# Reshaping an antibody against a zinc finger domain, one design at a time

The most distinctive residue of this site is a phenylalanine beside a cysteine, in one of the paired-cysteine motifs typical of zinc fingers. The target is a YgiT-type zinc finger domain-containing protein from an unclassified member of Candidatus Altiarchaeales, and the binder is an antibody Fv. All structures and binding effects described here were computed, not measured, and could be wrong.

Target sequence: MKEKEKCQFCGGILDHKKTNVDLRVNNEFIIFEDVPAKVCGQCGEKYFSAEVYTIIEERVKKKEDVKKVINVPVMCFPVSV

Starting antibody, VH then VL: VH: EVQLVESGGGLVQPGGSLRLSCAASGFSLLLKEMHWVRQAPGKGLEWVAYILPSKGSISYADSVKGRFTISADTSKNTAYLQMNSLRAEDTAVYYCARLLWIDGKLEVYWGQGTLVTVSS VL: DIQMTQSPSSLSASVGDRVTITCRASQSIGYALAWYQQKPGKAPKLLIYSADTLESGVPSRFSGSRSGTDFTLTISSLQPEDFATYYCQQYDRYTGEWTFGQGTKVEIK

Folding the sequences together gives this model.
């Protein structure tokens, strides 16, 4: 019997979706588009398969299949606030 | 196959510093929550800090804020806890733990612990 | 910050007894609660996660339940290997922090 597809934090129902995954890797910001995930409709928590984690980790390590590079502004926040 | 090994514990005087390491094998730290949890002799478990390297997310328990710094080096697959301004109440066994929700299951792995003794 | 109030702090029981340990969260944490067993000199061992989901390889005599912010670990028939200290732990992602209960030492009567 398969495990119920409910969120392990809030108990909401998980929907199968594709989502972006944004990663900080050392001094780089990497975006994966259209990543398969189970997403809680109630709290928004995202769950990934072992296969997805493996693909992400290998692509980041080997820097394969870069689609494009974009500039991302980094803004200062006042220290005194 | 999956292992977490803490190191860097020892005896240190109050006000001193130590850096703990948590070396991971059998998995990559990049996408994993890494936590430090401590246990004073004869006492319960106390959460200390966590890092999620891929998000740059870090948090600390109030008892260590401003004195401890958690970090990770994904190229060395190692998490660190820099402990400064150590106090007697920081004496504990320090565990690192990995948490990951994967394939519908929660995976939690713990290291063996490393002892930190803060004593005059 | 979320506080976890665990009771009792210790109990004595005999093999075969039903044992109940409770944990109360100071605010709602949904299902984000785990139960751990710890024996001296060892790292904690996960028993229950998501309040009532049994970890792989954990005997079915262990069970967890939730009523609002009140959580219960039950051992239906205590075995010799179950004499240990038990901790509840919240891991609600909204706060980003873990919090453990104070622990319950289960001792042989």
């Amino acid at each position: 019997m398969k495990e119920k597809e409910k969120c392990q934090f809030c108990g909401g129902i998980l929907d199968h979706k594709k989502t972006n995954v944004d990663l900080r890797v050392n001094n780089e910001f990497i975006i994966f588009e259209d990543v398969p995930a189970k997403v809680c409709g109630q709290c928004g928590e995202k769950y990934f398969s072992a296969e997805v984690y493996t693909i992400i980790e290998e692509r980041v390590k080997k820097k394969e299949d870069v689609k494009k590079v974009i500039n991302v502004p980094v803004m200062c926040f006042p220290v005194s606030v | 196959e999956v292992q977490l090994v803490e190191s860097g514990g020892g005896l240190v005087q109050p006000g001193g510093s130590l850096r703990l390491s948590c070396a991971a094998s059998g998995f990559s730290l990049l996408l994993k929550e890494m936590h430090w949890v401590r246990q004073a002799p004869g006492k319960g478990l106390e959460w200390v800090a966590y890092i999620l390297p891929s998000k740059g997310s870090i948090s600390y328990a109030d008892s260590v804020k401003g004195r401890f710094t958690i970090s990770a080096d994904t190229s060395k697959n190692t998490a660190y806890l820099q402990m400064n301004s150590l106090r007697a109440e920081d004496t504990a066994v320090y565990y690192c733990a990995r948490l990951l929700w994967i394939d519908g299951k929660l995976e939690v792995y713990w290291g063996q612990g490393t002892l930190v003794t803060v004593s005059s | 910050d979320i506080q976890m109030t665990q009771s009792p702090s210790s109990l004595s029981a005999s093999v075969g007894d039903r044992v109940t340990i409770t944990c109360r969260a100071s605010q709602s944490i949904g299902y984000a609660l785990a139960w751990y067993q710890q024996k001296p000199g060892k790292a904690p061992k996960l028993l229950i996660y998501s309040a009532d989901t049994l970890e792989s390889g954990v005997p079915s005599r262990f069970s967890g339940s939730r009523s609002g912010t009140d959580f219960t670990l039950t051992i239906s028939s205590l075995q010799p290997e179950d004499f240990a200290t038990y901790y509840c732990q919240q891991y609600d992602r909204y706060t980003g922090e873990w919090t453990f209960g104070q622990g319950t030492k289960v001792e042989i009567k």

Numbering runs sequentially along each chain. The phenylalanine is F9 of the target. In the starting model, VL Y31, Y91 and R93 surrounded it, and R93 also formed a salt bridge with target E45. VH covered the neighbouring surface: L31 lay against target L23, Y53, I56 and E57, while W101 met Q8 and Y47. This antibody was the first current lead.

## VH: S to N at 28; VL: I to V at 29, Y to R at 31, Y to V at 94

This design changed S to N at position 28 in VH and, in VL, I to V at position 29, Y to R at position 31 and Y to V at position 94. VH S28 touched target E57. VL Y31 shared a backbone-to-backbone hydrogen bond with F9 and covered C10 and G11, whereas I29 and Y94 made only marginal contact. Predicted affinity was essentially unchanged, and the current lead stayed. N28 kept E57, and R31 kept the backbone bond but lost C10 and G11. That surviving bond, which needs no particular side chain, may have softened the loss.

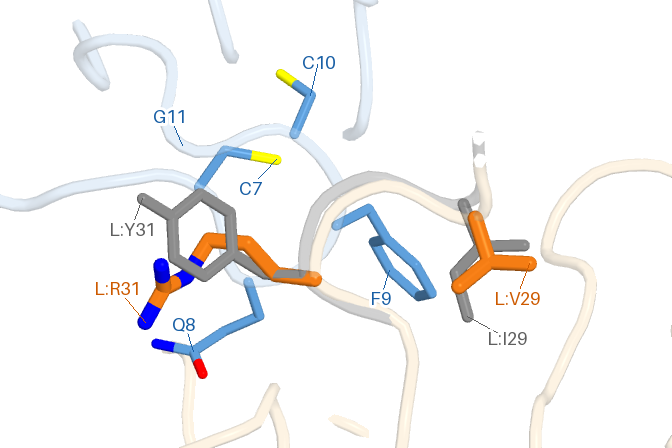
VL Y to R at position 31 and I to V at position 29, near target F9, C10 and G11; old side chains are gray, new ones orange and target residues blue. These views use one predicted model apiece and draw its polar contacts as dashes; some don't hold up in repeat predictions, and the text doesn't count them.

## VH: D to Y at 103; VL: Y to F at 31

The next design combined D to Y at position 103 in VH with Y to F at position 31 in VL. D103 touched target S49 and hydrogen-bonded through its side chain to the backbone of A50; Y31 held F9, C10 and G11 as before. Predicted affinity increased, and this design became the current lead. Y103 now spread over A37, K38, Y47, F48 and S49 and paired backbone to backbone with F48, while F31 kept every contact of Y31. The larger aromatic surface at 103 probably helped, though the two mutations were not separated.

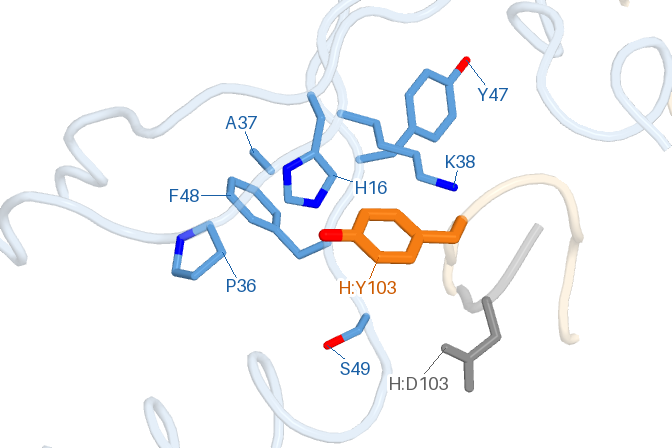
VH D to Y at position 103, near target K38, Y47, F48 and S49.

## VH: P to L at 53

A single mutation followed, P to L at position 53 in VH. P53 sat at the edge of the interface, only just within reach of target R24. In silico the design performed about as well as the current lead, which was retained. L53 was equally marginal, and a side chain with so little contact probably has little to contribute.

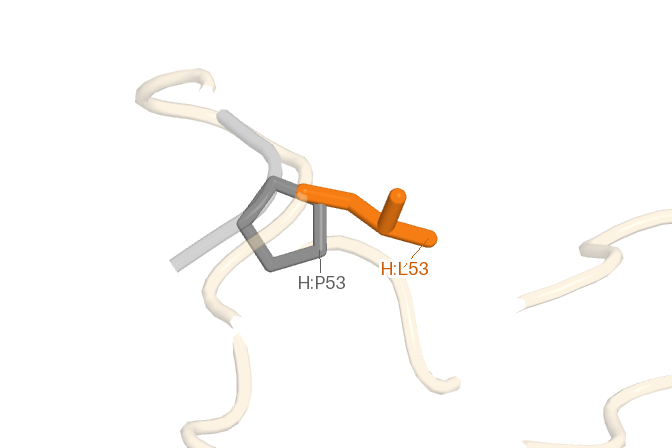
VH P to L at position 53, with no target residue close enough to be drawn.

## VH: G to L at 104

This design changed only G to L at position 104 in VH. G104, having no side chain, made just a glancing contact with target Q8. The model rated the new design more likely to bind, and it became the current lead. L104 reached E5, Q8, L14 and Y47. The gain belongs to this mutation alone, and the likeliest reason is the added apolar contact, especially with L14 and Y47.

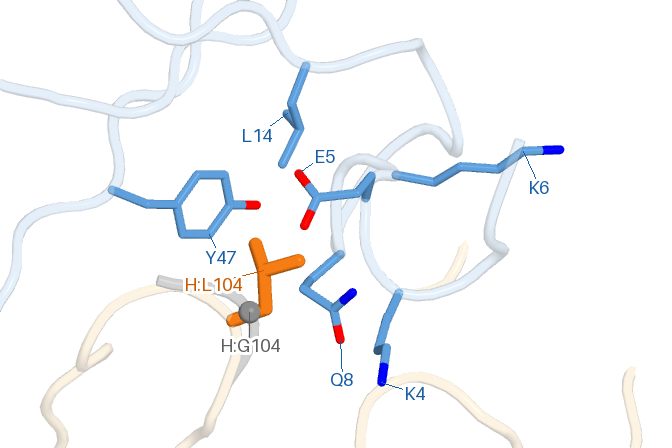
VH G to L at position 104, near target E5, Q8, L14 and Y47.

## VH: S to V at 54, I to L at 102

Two VH mutations came next: S to V at position 54 and I to L at position 102. S54 formed a backbone-to-backbone hydrogen bond with target R24, and I102 lay against A50. The design fell far below the current lead in predicted affinity and was set aside. Yet V54 kept its bond and added L23, and L102 kept A50 and added Y53. The damage appeared nearby: W101 lost a backbone hydrogen bond to Y53, Y103 lost its pairing with F48, and L104 lost Q8. Those losses may account for the drop, but the contacts don't show which mutation caused them.

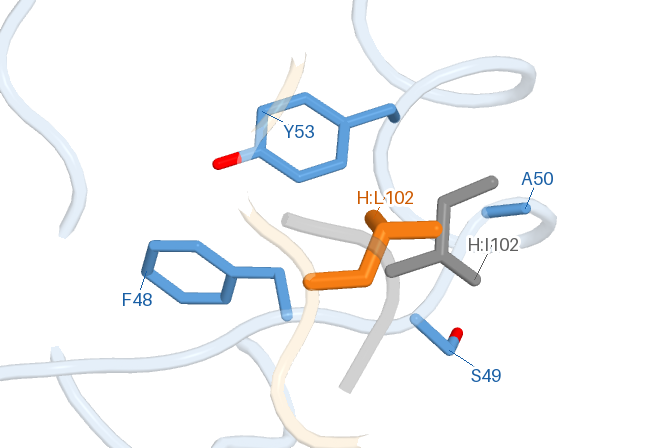
VH I to L at position 102, near target A50 and Y53.

## VH: L to F at 31, K to G at 55, W to Y at 101, L to Q at 104

Four VH mutations were combined: L to F at position 31, K to G at position 55, W to Y at position 101 and L to Q at position 104. L31 covered target Y53, I56 and E57. The K55 side chain hydrogen-bonded to the backbone of D22. W101 touched Q8, F9 and Y47 and made a backbone hydrogen bond to Y53, and L104 held E5, Q8, L14 and Y47. By the model, the design was much less likely to bind, so the current lead remained. F31 kept its contacts and gained L23, but G55 touched nothing steadily, Y101 kept only F9 and Y47, and Q104 kept only E5, with a hydrogen bond. Polar Q is probably a poor substitute for L beside L14, though no single mutation can be blamed.

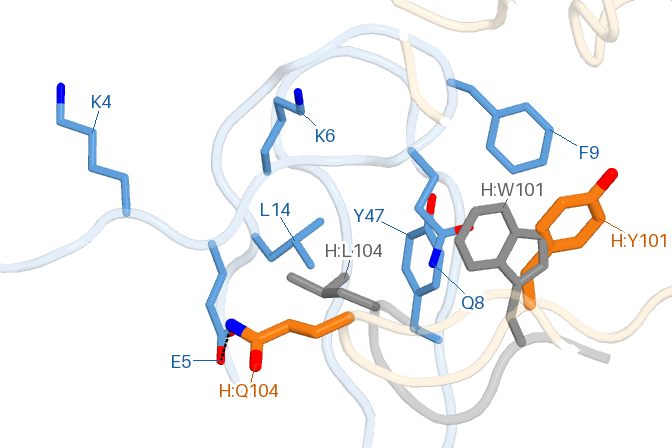
VH W to Y at position 101 and L to Q at position 104, near target E5, Q8, F9, L14 and Y47.

## VL: F to G at 31, Y to W at 49

In VL, this design paired F to G at position 31 with Y to W at position 49. F31 covered target F9, C10 and G11 and shared the backbone bond with F9; Y49 only grazed Q8. The design underperformed the current lead in silico and was not adopted. G31 lost all steady contact, and VL A32 also came away from F9, while W49 still only grazed Q8. The likely weakness is the missing side chain at 31, which left F9 less covered.

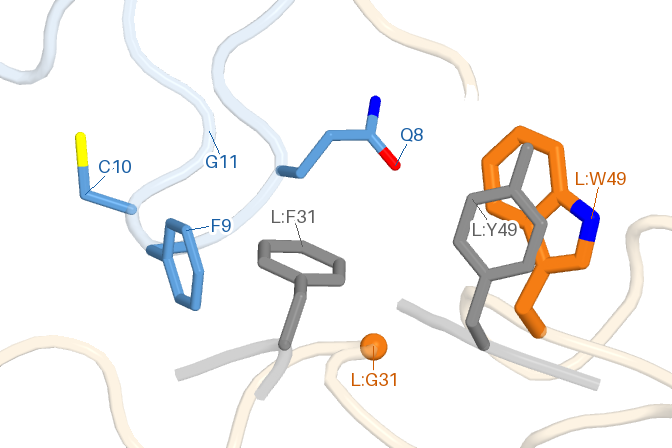
VL F to G at position 31 and Y to W at position 49, near target Q8, F9, C10 and G11.

## VH: L to R at 31; VL: Y to N at 49

Here L became R at position 31 in VH and Y became N at position 49 in VL. L31 rested on target Y53, I56 and E57, and Y49 grazed Q8. Predicted affinity was far lower, leaving the current lead in place. The model gave no trustworthy placement, so the new contacts can't be described. A charged side chain may suit the apolar surface of I56 poorly, even with E57 close by.

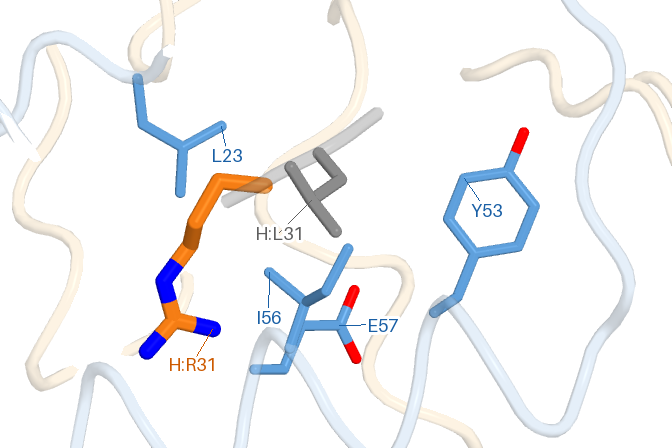
VH L to R at position 31, laid onto the earlier design's pose near target L23, Y53, I56 and E57.

## VH: S to K at 28, L to W at 30, W to N at 101; VL: F to M at 31

This design changed S to K at position 28, L to W at position 30 and W to N at position 101 in VH, with F to M at position 31 in VL. S28 touched target E57, L30 met V25 and V60, W101 covered Q8, F9 and Y47, and F31 covered F9, C10 and G11. The design was much less likely to bind, by the model, and the current lead stood. Again no reliable pose emerged. Replacing aromatic W101 with small, polar N is one plausible cause among four mutations.

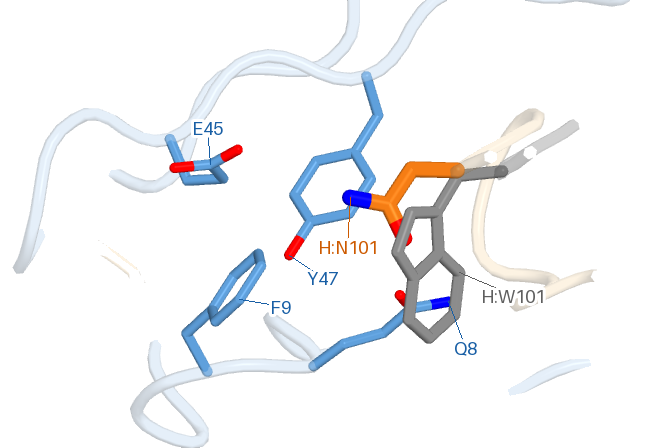
VH W to N at position 101, near target Q8, F9 and Y47.

## VH: K to L at 32, Y to G at 103, L to F at 104; VL: Y to A at 49

The VH mutations were K to L at position 32, Y to G at position 103 and L to F at position 104; VL carried Y to A at position 49. K32 formed a salt bridge with target E57, Y103 covered K38, Y47, F48 and S49, L104 held E5, Q8, L14 and Y47, and VL Y49 grazed Q8. Predicted affinity dropped sharply, and the current lead was kept. L32 exchanged the salt bridge for contact with Y53, G103 barely reached F48, and F104 met L14, K38 and Y47. A new salt bridge from VL D52 to K6 did not rescue the design. Losing the side chain at 103 probably hurt, but the mutations were not separated.

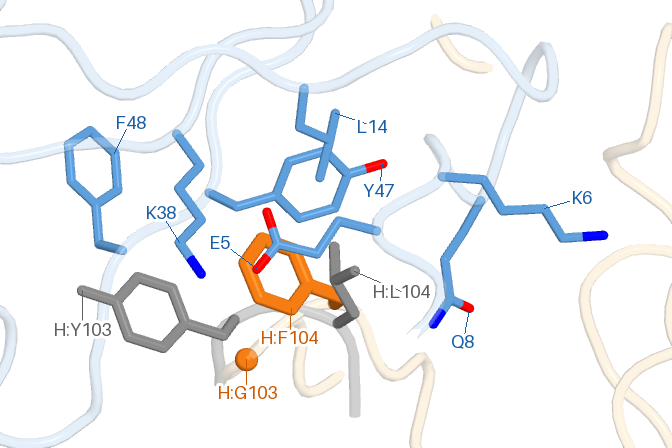
VH L to F at position 104 and Y to G at position 103, near target E5, Q8, L14, K38, Y47 and F48.

## VH: Y to V at 103; VL: A to G at 32, Y to R at 49, Y to V at 91

This design joined Y to V at position 103 in VH to three VL mutations: A to G at position 32, Y to R at position 49 and Y to V at position 91. Y103 covered target K38, Y47, F48 and S49, A32 and Y91 both lay against F9, and Y49 grazed Q8. In silico it underperformed the current lead by a wide margin and was dropped. V103 lost F48 and S49 but met E5, R49 gained a hydrogen bond to Q8, and G32 and V91 only brushed F9. Thinner cover over that aromatic ring may be part of the reason.

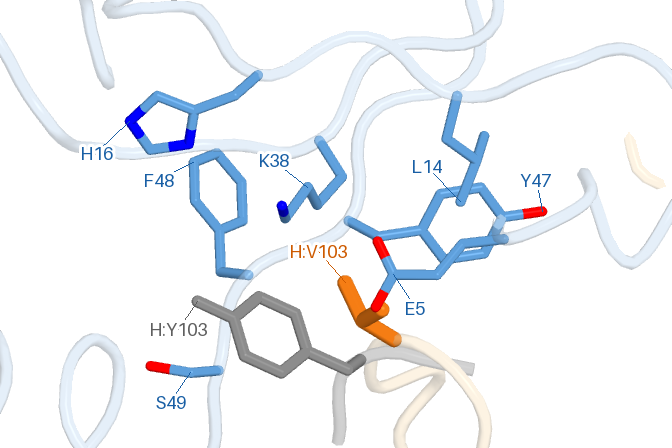
VH Y to V at position 103, near target E5, K38, Y47, F48 and S49.

## VH: K to Y at 32, S to V at 54, Y to D at 103, E to D at 107

Four VH mutations were made together: K to Y at position 32, S to V at position 54, Y to D at position 103 and E to D at position 107. K32 formed a salt bridge with target E57, S54 bonded backbone to backbone with R24, Y103 covered K38, Y47, F48 and S49, and E107 had no steady contact. Predicted affinity was higher, and this design became the current lead. Y32 lost E57, V54 kept its bond and added L23, and D107 stayed clear of the target. D103 kept the backbone pairing with F48 and gained a salt bridge with K38, despite lying near like-charged E5. Opposite charges at 103 and K38 may have helped, but the credit can't be divided.

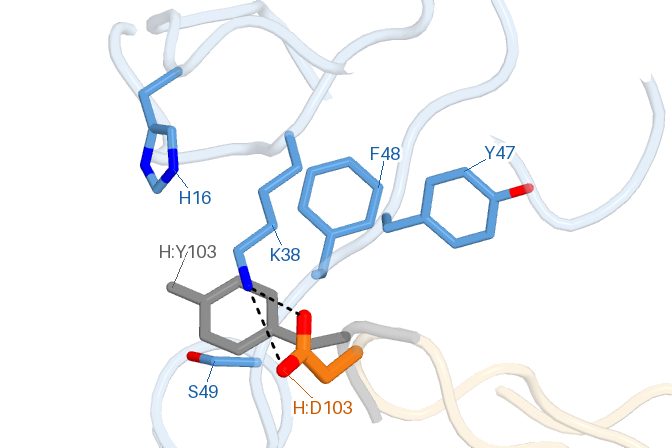
VH Y to D at position 103, near target K38, Y47, F48 and S49.

## VH: W to F at 101, L to P at 104; VL: Y to F at 91, R to Q at 93

This design carried W to F at position 101 and L to P at position 104 in VH, plus Y to F at position 91 and R to Q at position 93 in VL. W101 covered target Q8, F9 and Y47 and made a backbone hydrogen bond to Y53; L104 held E5, Q8, L14 and Y47. Y91 lay against F9, as did R93, which also formed the salt bridge with E45. The model put predicted affinity far lower, so the current lead held. F101 kept its packing but lost the bond to Y53, P104 and F91 made only slight contact, and Q93 had a hydrogen bond to E45 in place of the salt bridge. The lost apolar contact at 104 is a likely contributor, not a proven one.

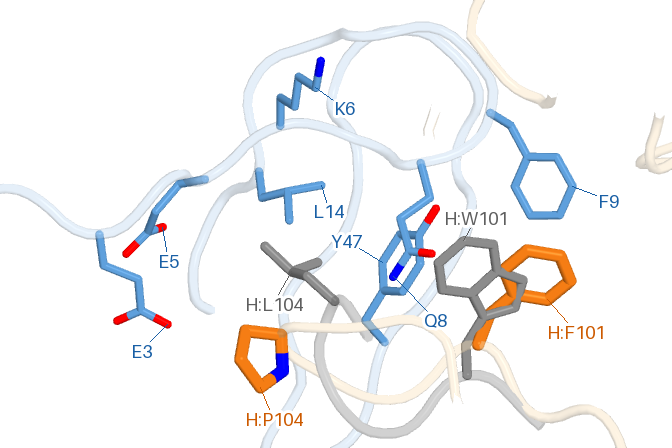
VH W to F at position 101 and L to P at position 104, near target E5, Q8, F9, L14 and Y47.

## VH: L to T at 31

Only one residue changed here, L to T at position 31 in VH. L31 covered target L23, Y53, I56 and E57. Predicted affinity was far lower, and the current lead stayed. T31 kept Y53 and formed a hydrogen bond with E57, but lost L23 and I56. With no other mutation present, the drop can be assigned to this one, probably because T is smaller and more polar than L.

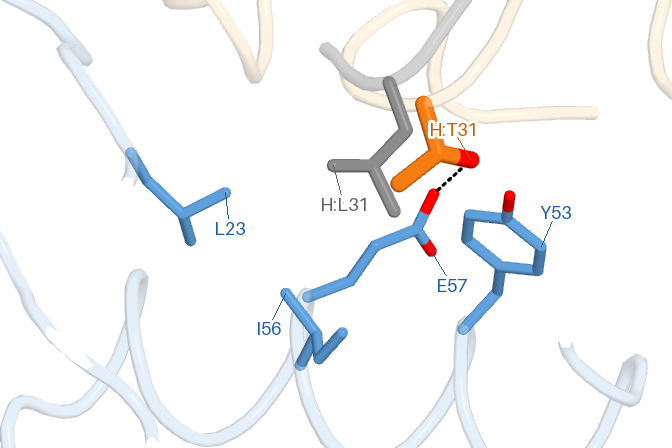
VH L to T at position 31, near target L23, Y53, I56 and E57.

## VH: L to I at 104

Another single mutation changed L to I at position 104 in VH, where L104 held target E5, Q8, L14 and Y47. The design matched the current lead in silico without displacing it. I104 kept E5, Q8 and Y47 and gave up L14. The two side chains are similar in size and equally apolar, which probably explains the small effect.

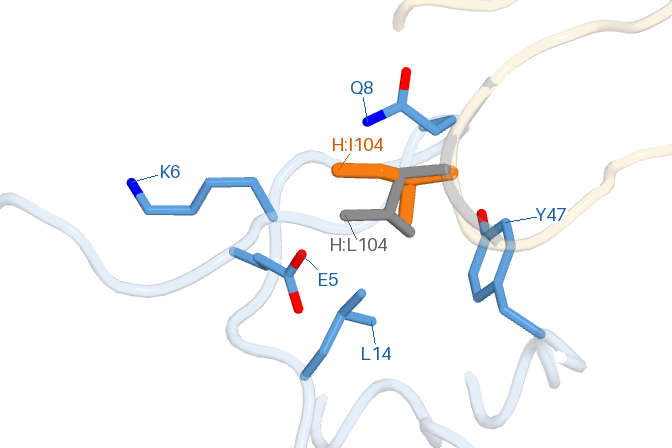
VH L to I at position 104, near target E5, Q8, L14 and Y47.

## VH: L to M at 100; VL: Y to R at 49, S to T at 50, R to F at 93

This design changed L to M at position 100 in VH and, in VL, Y to R at position 49, S to T at position 50 and R to F at position 93. L100 lay against target Y53, Y49 grazed Q8, S50 hydrogen-bonded to Q8, and R93 touched F9 and formed a salt bridge with E45. By the model it was much less likely to bind, and the current lead was unchanged. No dependable pose was obtained. F93 carries no charge to pair with E45, a possible reason among several.

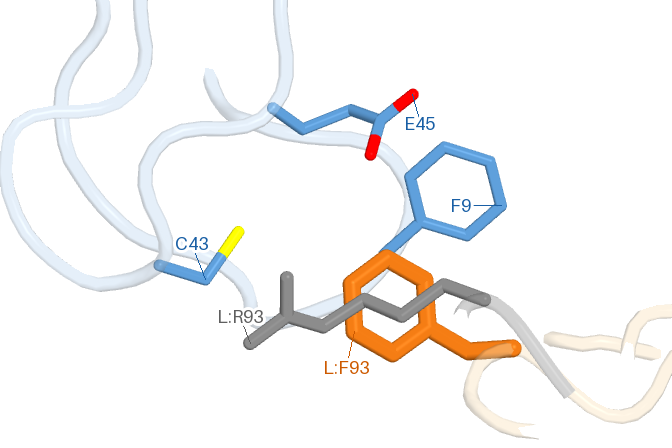
VL R to F at position 93, near target F9 and E45.

## The final design

The best design overall was the one that introduced Y32, V54, D103 and D107 in VH, on top of L104 in VH and F31 in VL. Its predicted affinity was far higher than that of the starting antibody.

Final antibody, VH then VL: VH: EVQLVESGGGLVQPGGSLRLSCAASGFSLLLYEMHWVRQAPGKGLEWVAYILPVKGSISYADSVKGRFTISADTSKNTAYLQMNSLRAEDTAVYYCARLLWIDLKLDVYWGQGTLVTVSS VL: DIQMTQSPSSLSASVGDRVTITCRASQSIGFALAWYQQKPGKAPKLLIYSADTLESGVPSRFSGSRSGTDFTLTISSLQPEDFATYYCQQYDRYTGEWTFGQGTKVEIK

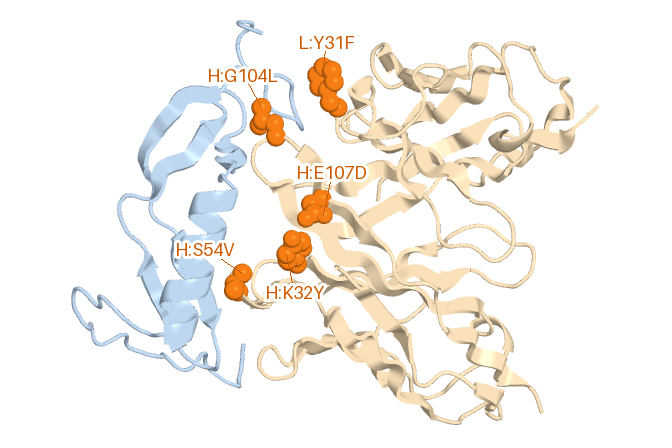
The whole final complex, with the target pale blue, the binder pale orange and the side chains that differ from the start shown as orange spheres.

## What this target wants from a binder

The clearest lessons come from single mutations. At VH 31 the predictions favored L, an apolar side chain against target L23, Y53 and I56; T alone was costly, and R and F appeared only in failed combinations. At VH 104 they favored a branched apolar residue: L improved on G, and I was equivalent. Q, F and P all failed there, but always in company.

Other positions carry more doubt. At VH 103, Y and D each appeared in improved designs, Y by broad contact and D with a salt bridge to K38, while G and V appeared only in poor ones. At VH 101, the predictions favored keeping W against Q8, F9 and Y47, since Y, N and F all came with large losses. V at VH 54 can add contact with L23, but it featured in both a gain and a loss.

Around F9, the predictions favored an aromatic residue at VL 31, Y at VL 91 and a positively charged R at VL 93 to pair with E45. What to avoid, by the same predictions, is polar or charged residues at VH 31, glycine where a side chain covers the target, and the loss of apolar contact beside L14 and Y47. Marginal positions such as VH 53 offered little to gain.